Researcher: The target is an Asp23/Gls24 family envelope stress response protein from Nocardiaceae.

Target sequence: MNDTARLLAQAAMQVEGVAGLHRGEFGEVATYLPGEQIAGVRLGESVGEIHLITDLRRNVWTVAEEVRAAAEQIAGMPIIVTVEDVVTEEQSDE

Starting minibinder: MVRIKFKKRPLEAKLQVLKQGFEPVGEKGKEMFLELRDGKGESDTVTLKEVSEKDKEILRKIKKKVSAKGRKVSEEELDKIIEEVKEEIKNQ

Computed backbone of the complex, before any changes:
């Protein structure tokens, strides 16, 4: 379980288009390990959750599905992927 | 299951996400479009969450223009449709 949550976070961050993991609106989505917190991953008894932030450089639907598929292979259980936010690329004036 | 939260996004980001659901790259986008159109095509695979009535109207405008083509739309045609809807929203 502990290794699983870390592996899930790593796998999600390796998918192109993922800008980060999201702790949920109230910080409720995380896995707590000794000396470490895995943001955006919560594993239940029969289903897990991963909460993402994506960009718009890739198709968001495809990015989220890639994360779900990879995560389910690692966890061996259903994974619900939630895209909490989408970051936009803007040319900011400096 | 994949969920995408839609609230509090700039209009441009919302339009881009909706456009991506129509792109010819994968079947998931087509299924999402059908699910939102019919209300009966709900799937445990992909859903939009926190969708306002204004957002639903935007989706209806896009669907109407896509359907009016009578065949698959190209990416270029889809871009034009999105721009048309954007202009209509700004003028209302």
């Amino acid at each position: 379980m502990n290794d699983t949550a870390r592996l899930l976070a790593q796998a999600a961050m390796q998918v192109e288009g993922v800008a980060g993991l999201h702790r949920g609106e109230f910080g409720e989505v995380a896995t707590y390990l000794p000396g470490e917190q895995i943001a955006g991953v919560r594993l239940g008894e029969s289903v897990g959750e991963i909460h993402l932030i994506t960009d718009l450089r890739r198709n968001v639907w495809t990015v989220a599905e890639e994360v779900r598929a990879a995560a389910e292979q690692i966890a061996g259980m259903p994974i619900i992927v939630t895209v909490e936010d989408v970051v936009t690329e803007e040319q900011s004036d400096e | 299951m994949v969920r995408i939260k839609f609230k509090k996004r700039p209009l441009e980001a919302k339009l881009q996400v909706l456009k991506q659901g129509f792109e010819p790259v994968g079947e998931k986008g087509k299924e999402m479009f059908l699910e939102l159109r019919d209300g009966k095509g709900e799937s445990d695979t992909v859903t939009l969450k926190e969708v306002s009535e204004k957002d639903k109207e935007i989706l209806r405008k896009i669907k109407k223009k896509v359907s009016a083509k009578g065949r698959k739309v190209s990416e270029e045609e889809l871009d034009k449709i999105i721009e048309e809807v954007k202009e209509e929203i700004k003028n209302q």

Modeller: All structures and shifts in binding here are computed predictions, with no measurement behind them.

Researcher: The first round puts leucine in place of Val17, a binder helix residue that touches target Trp61 and hydrogen-bonds to it through the backbone. What happens?

Modeller: Binding is less likely, by the model, so the start remains our template. No reliable pose emerges; the longer side chain may fit poorly in these surroundings.

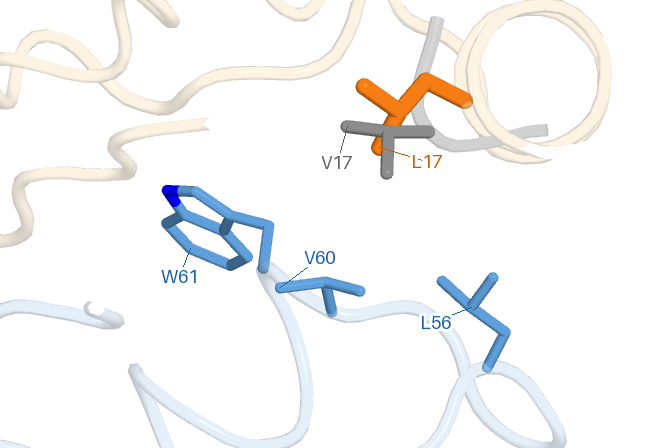
Leucine (orange) in place of Val17 (gray), with target Leu56, Val60 and Trp61 in blue. These views use one predicted model apiece and draw its polar contacts as dashes; only those that persist from model to model count as bonds in the text.

Researcher: And glutamate in place of Gln16, which rests on target Leu56?

Modeller: The model makes this far less likely to bind. Without a dependable pose, the contacts cannot say why.

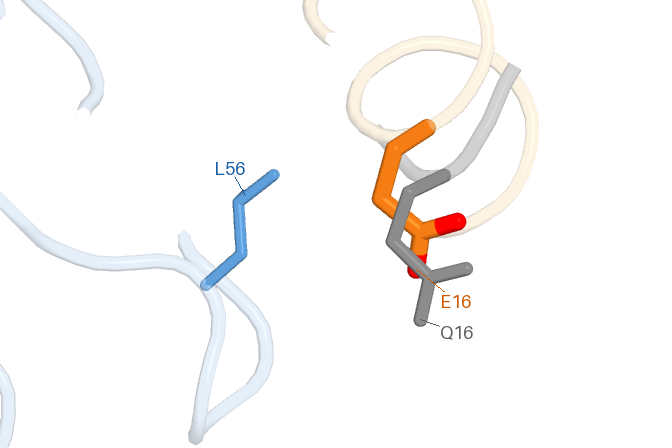
Glutamate in place of Gln16, with target Leu56.

Researcher: What about glutamate in place of Lys7, the salt-bridge partner of target Glu25?

Modeller: Predicted binding becomes much less likely. The pose is uncertain, but reversing the charge plausibly turns attraction into repulsion.

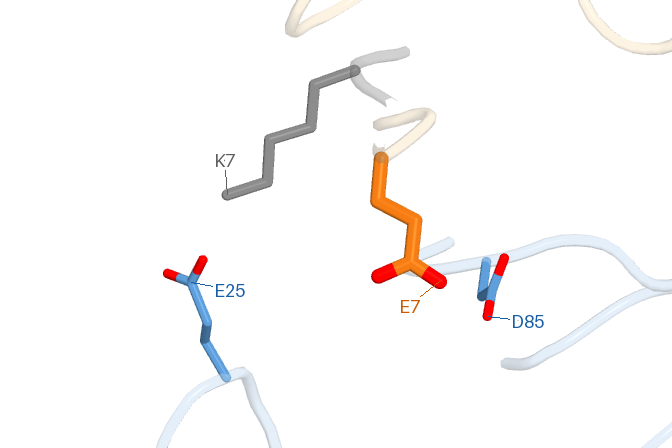
Glutamate in place of Lys7, with target Glu25 and Asp85.

Researcher: Next is leucine in place of both Phe6, which has no stable target contact, and Val17, which touches target Trp61.

Modeller: This is far more likely to bind, by the model, and becomes the template. The pose shifts: binder Leu6 lies against target Val83, Asp85 and Val86, while Leu17 grazes Leu56 and Val60. Binder Ile4, Gln20 and Leu36 gain contacts, though Lys5 loses its salt bridge to target Glu84. Since Leu17 alone hurts, the gain points to Leu6, which may fit the target's strand better than a rigid ring.

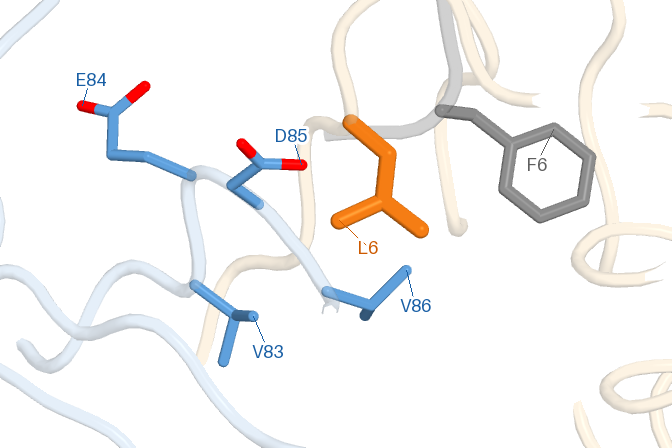
Leucine in place of Phe6, with target Val83, Glu84, Asp85 and Val86.

Researcher: Now glutamate in place of Gln20, and glutamine in place of Lys49? Gln20 hydrogen-bonds to the target backbone at Leu56, Arg58 and Val60; Lys49 pairs with target Glu25.

Modeller: The pair is predicted to be far less likely to bind, and its placement is unclear. Glutamate cannot donate hydrogen bonds as an amide does, and glutamine lacks lysine's charge; either could matter.

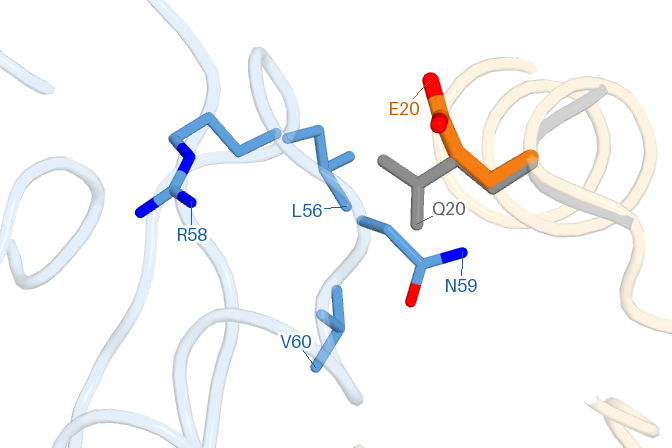
Glutamate in place of Gln20, overlaid on the template's pose, with target Leu56, Arg58, Asn59 and Val60.

Researcher: How about glutamate in place of Lys7, now paired with target Asp85, plus serine in place of Pro10, which makes no lasting contact?

Modeller: By the model, binding is less likely. Binder Glu7 sits near target Glu25, suggesting repulsion. Ser10 still has no stable partner, and binder Leu36 leaves target Trp61.

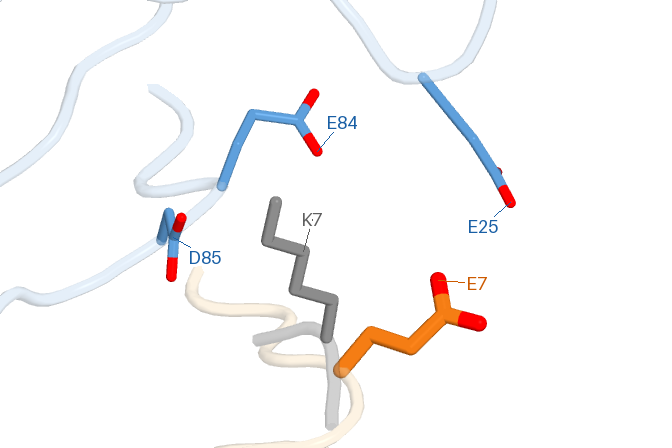
Glutamate in place of Lys7, with target Glu25, Glu84 and Asp85.

Researcher: Take histidine in place of Leu6, proline in place of Ala13 and isoleucine in place of Leu17. Leu6 covers target Val83, Asp85 and Val86; the others brush target Leu56.

Modeller: That design is much less likely to bind in the prediction, with no trustworthy pose. Histidine may be too polar for the valines, and proline may disrupt the binder's helix.

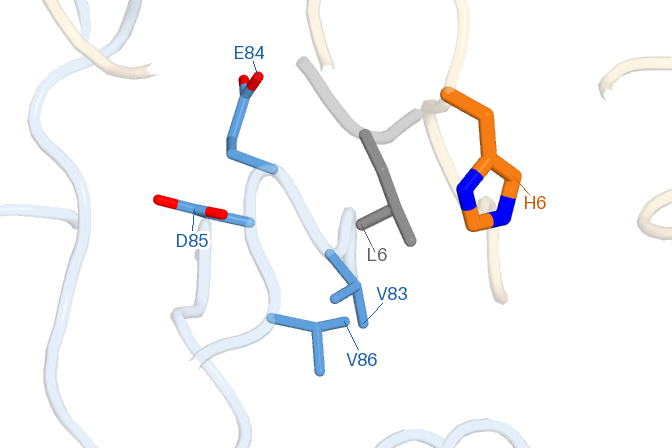
Histidine in place of Leu6, with target Val83, Asp85 and Val86.

Researcher: What of alanine in place of Met1, whose backbone bonds to target Val81, and histidine in place of Gln20, which bonds to the target backbone around Arg58?

Modeller: The modelled chance of binding falls sharply. Ala1 keeps its backbone bond, but His20 merely rests on target Asn59, so its lost hydrogen bonds are the likelier cause.

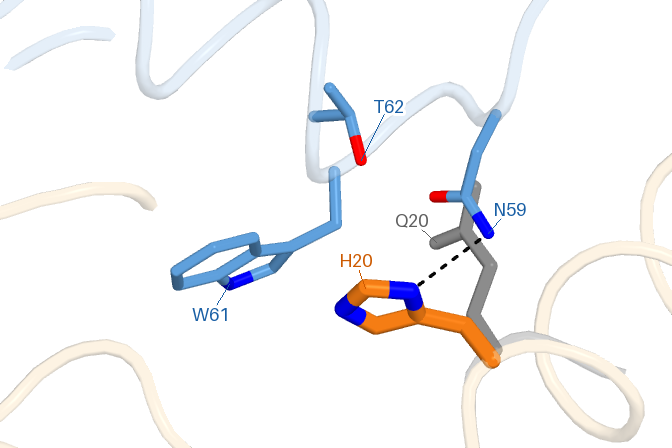
Histidine in place of Gln20, the old binder overlaid on the new pose, with target Asn59, Trp61 and Thr62.

Researcher: Then arginine in place of Lys7, tyrosine in place of Leu17 and tryptophan in place of Lys40? Lys7 pairs with target Asp85, Leu17 skims target Leu56 and Val60, and Lys40 has no regular partner.

Modeller: Far less likely to bind, the model says. No pose is convincing. Arginine keeps the charge, so crowding by tyrosine is one possibility, but the changes cannot be separated.

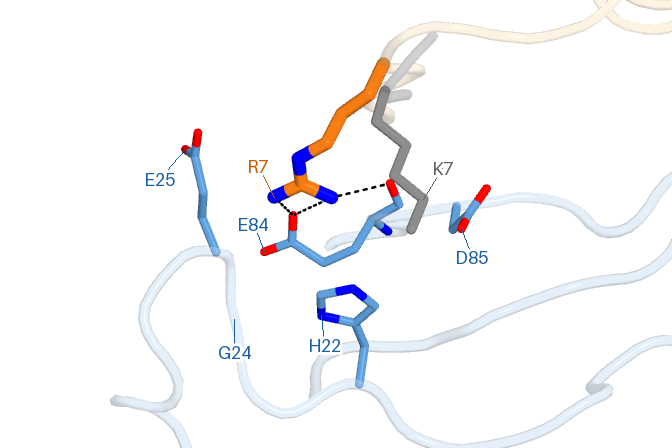
Arginine in place of Lys7, with target Glu25, Glu84 and Asp85.

Researcher: Consider methionine in place of that same Lys7, glutamate in place of Ala13 and serine in place of Phe22. Ala13 lightly meets target Leu56, and Phe22 grazes target Asn59 and Trp61.

Modeller: Together they make predicted binding far less likely. The pose is unresolved; losing a positive charge and adding a negative one may suit this acidic target poorly.

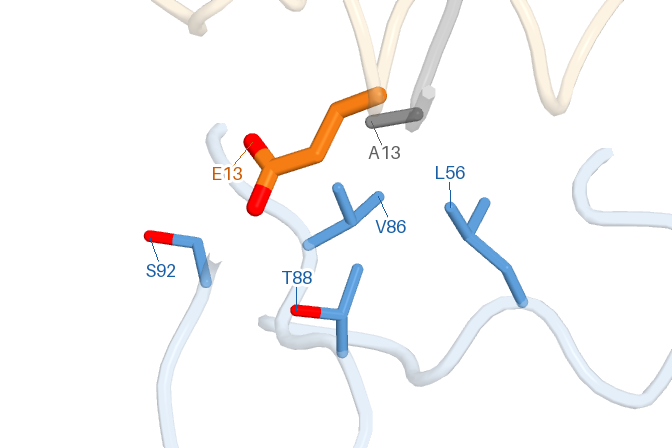
Glutamate in place of Ala13, with target Leu56, Val86 and Thr88.

Researcher: And serine in place of Phe22 with tryptophan in place of Arg3? Arg3 lies across target Ile80 and Thr82, its backbone paired with Val81 and Val83.

Modeller: The model again finds binding much less likely, without a settled pose. Tryptophan might disturb the strand pairing, or losing Phe22 might loosen the binder's fold.

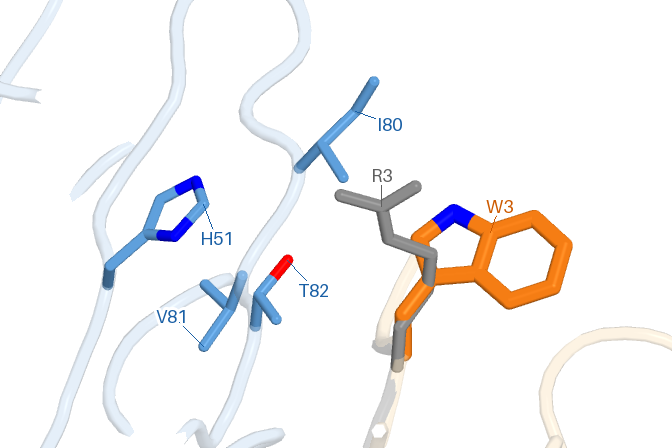
Tryptophan in place of Arg3, with target His51, Ile80, Val81 and Thr82.

Researcher: What does valine in place of Ala13 do, where alanine only just reaches target Leu56?

Modeller: It is more likely to bind, by the model, and is carried forward. Val13 sits against target Leu56, its extra carbons probably filling a small gap, although binder Leu6 loses touch with target Val83.

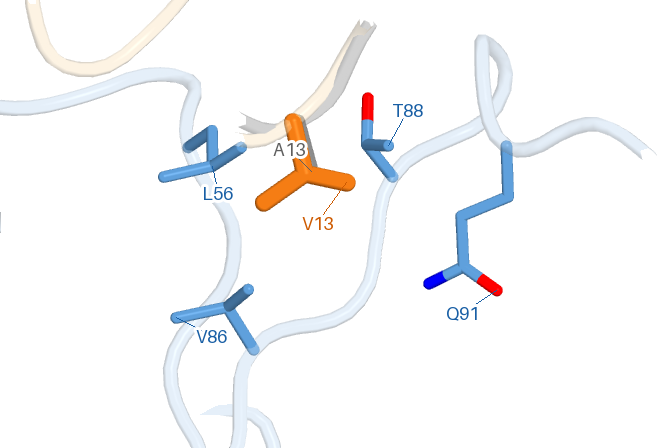
Valine in place of Ala13, with target Leu56, Val86 and Thr88.

Researcher: Next come tyrosine in place of Arg3, which lies on target Thr82, and histidine in place of Leu6, on target Asp85 and Val86.

Modeller: Binding is computed to be far less likely, and no clear pose results. Both changes put rings on the binder's pairing strand, and either could spoil its fit.

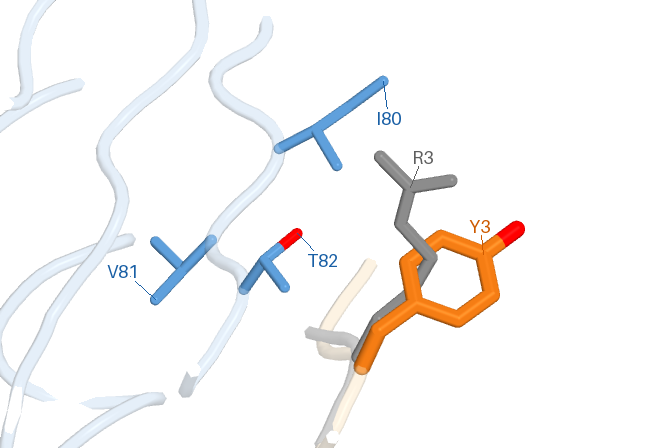
Tyrosine in place of Arg3, with target Ile80, Val81 and Thr82.

Researcher: And leucine in place of Arg9, a loop residue that salt-bridges target Asp85 and hydrogen-bonds to target Gln91?

Modeller: It is about as likely to bind, by the model, so the template stays. Leu9 brushes target Asp85 and Val86. Gains elsewhere may offset the lost bonds: binder Leu6, Lys7 and Asp44 engage target Val83, Glu25 and Trp61, respectively.

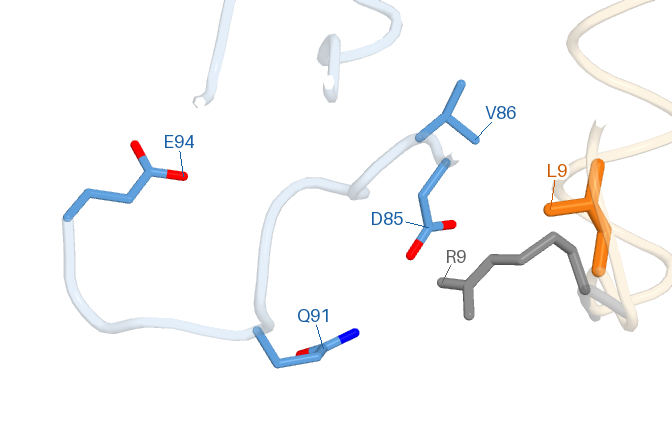
Leucine in place of Arg9, with target Asp85, Val86 and Gln91.

Researcher: What about leucine in place of Gln20, with its bonds to the target backbone, and asparagine in place of Lys49, partner of target Glu25?

Modeller: The prediction is a design far less likely to bind. Leu20 only touches target Asn59, Asn49 has no stable contact, and binder Val2 and Leu6 lose some packing. The missing hydrogen bonds and salt bridge may both contribute.

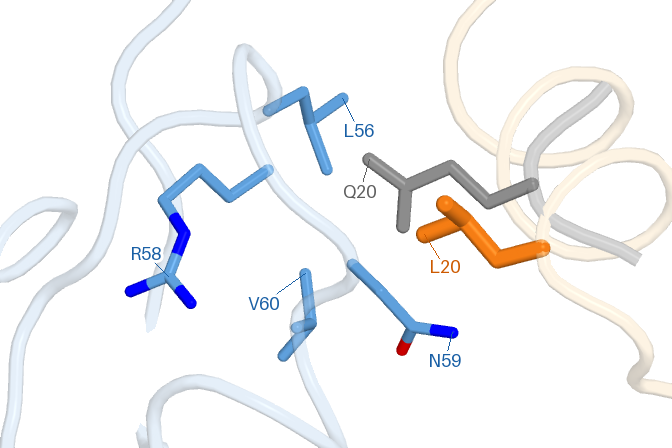
Leucine in place of Gln20, with target Leu56, Arg58, Asn59 and Val60.

Researcher: Now isoleucine in place of Arg9, alanine in place of Val13 and glutamate in place of Gln16? Arg9 holds target Asp85 and Gln91; the others lean on target Leu56.

Modeller: The model rates this more likely to bind, making it the template. Ile9 rests on target Val86, Ala13 grazes that area, and Glu16 stays on target Leu56. Binder Leu6 regains target Val83, and binder Lys7 pairs with Glu25. Nonpolar packing by Ile9 may help, but no change is isolated. Glu16 hurts the starting design, so its effect seems to depend on context.

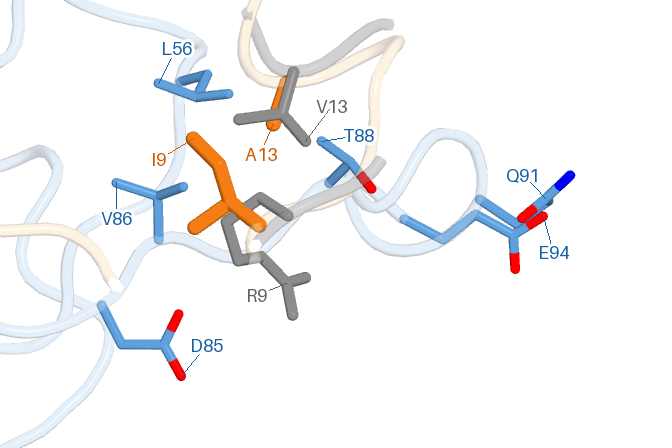
Isoleucine in place of Arg9 and alanine in place of Val13, with target Leu56, Asp85, Val86 and Gln91.

Researcher: How does serine in place of Glu16, against target Leu56, fare?

Modeller: The predicted likelihood of binding hardly moves, and the template keeps Glu16. Serine also touches Leu56, suggesting the charge is dispensable.

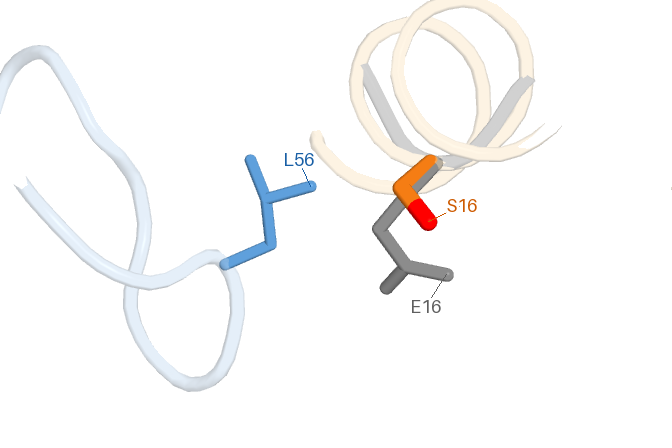
Serine in place of Glu16, with target Leu56.

Researcher: And tyrosine in place of Ile4, asparagine in place of Leu6 and leucine in place of Glu16? Ile4 contacts target Val60, Trp61 and Val83, Leu6 spans target Val83 to Val86, and Glu16 meets target Leu56.

Modeller: This is far less likely to bind, by the model, and cannot be placed reliably. Tyrosine may overfill a nonpolar site, while asparagine may be too polar for the valines.

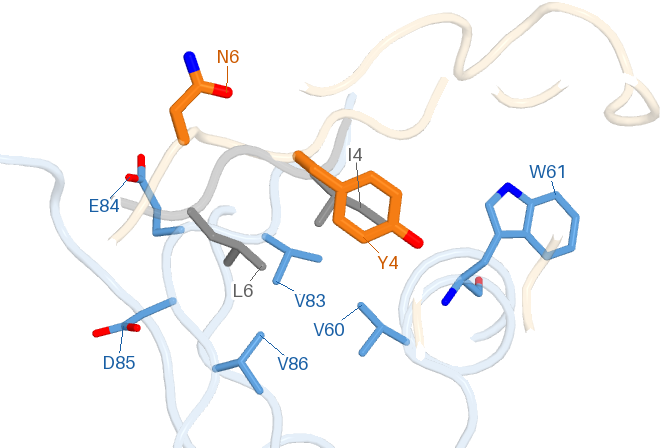
Tyrosine in place of Ile4 and asparagine in place of Leu6, with target Val60, Trp61, Val83 and Val86.

Researcher: Which design is best overall?

Modeller: The template carrying Leu6, Ile9, Glu16 and Leu17: MVRIKLKKIPLEAKLELLKQGFEPVGEKGKEMFLELRDGKGESDTVTLKEVSEKDKEILRKIKKKVSAKGRKVSEEELDKIIEEVKEEIKNQ

It is predicted to be far more likely to bind than the start, with a confidently modelled interface.

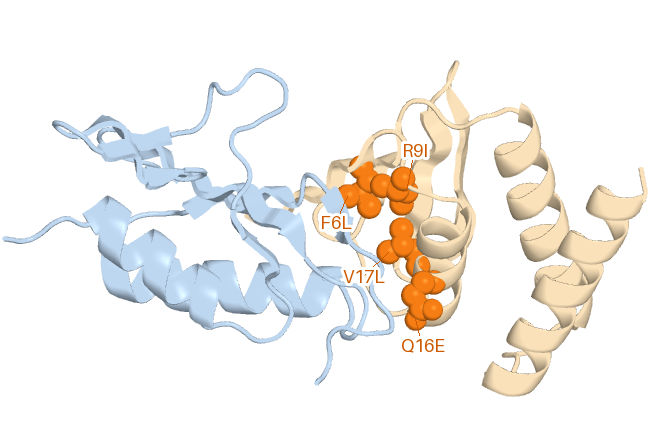
The final complex, with the target pale blue, the binder pale orange and side chains differing from the start as orange spheres.

Researcher: What does this target want from a binder?

Modeller: The predictions favor a binder strand whose residues 1, 3 and 5 pair with the target backbone from Ile79 to Val83. Aliphatic side chains add packing: binder Val2 on the target helix, Ile4 against target Val60, Trp61 and Val83, and Leu6 and Ile9 on target Val86. They also favor binder Lys7 near target Glu25 and Asp85, and the amide of binder Gln20 against the backbone of target Leu56, Arg58 and Val60. Binder positions 13 and 16 allow some variety, depending on their neighbors.

They argue against a negative charge at binder position 7. Aromatic rings at 3 or 4, polar residues at 6 and replacing Gln20 also look unfavorable, though that evidence comes only from combined changes.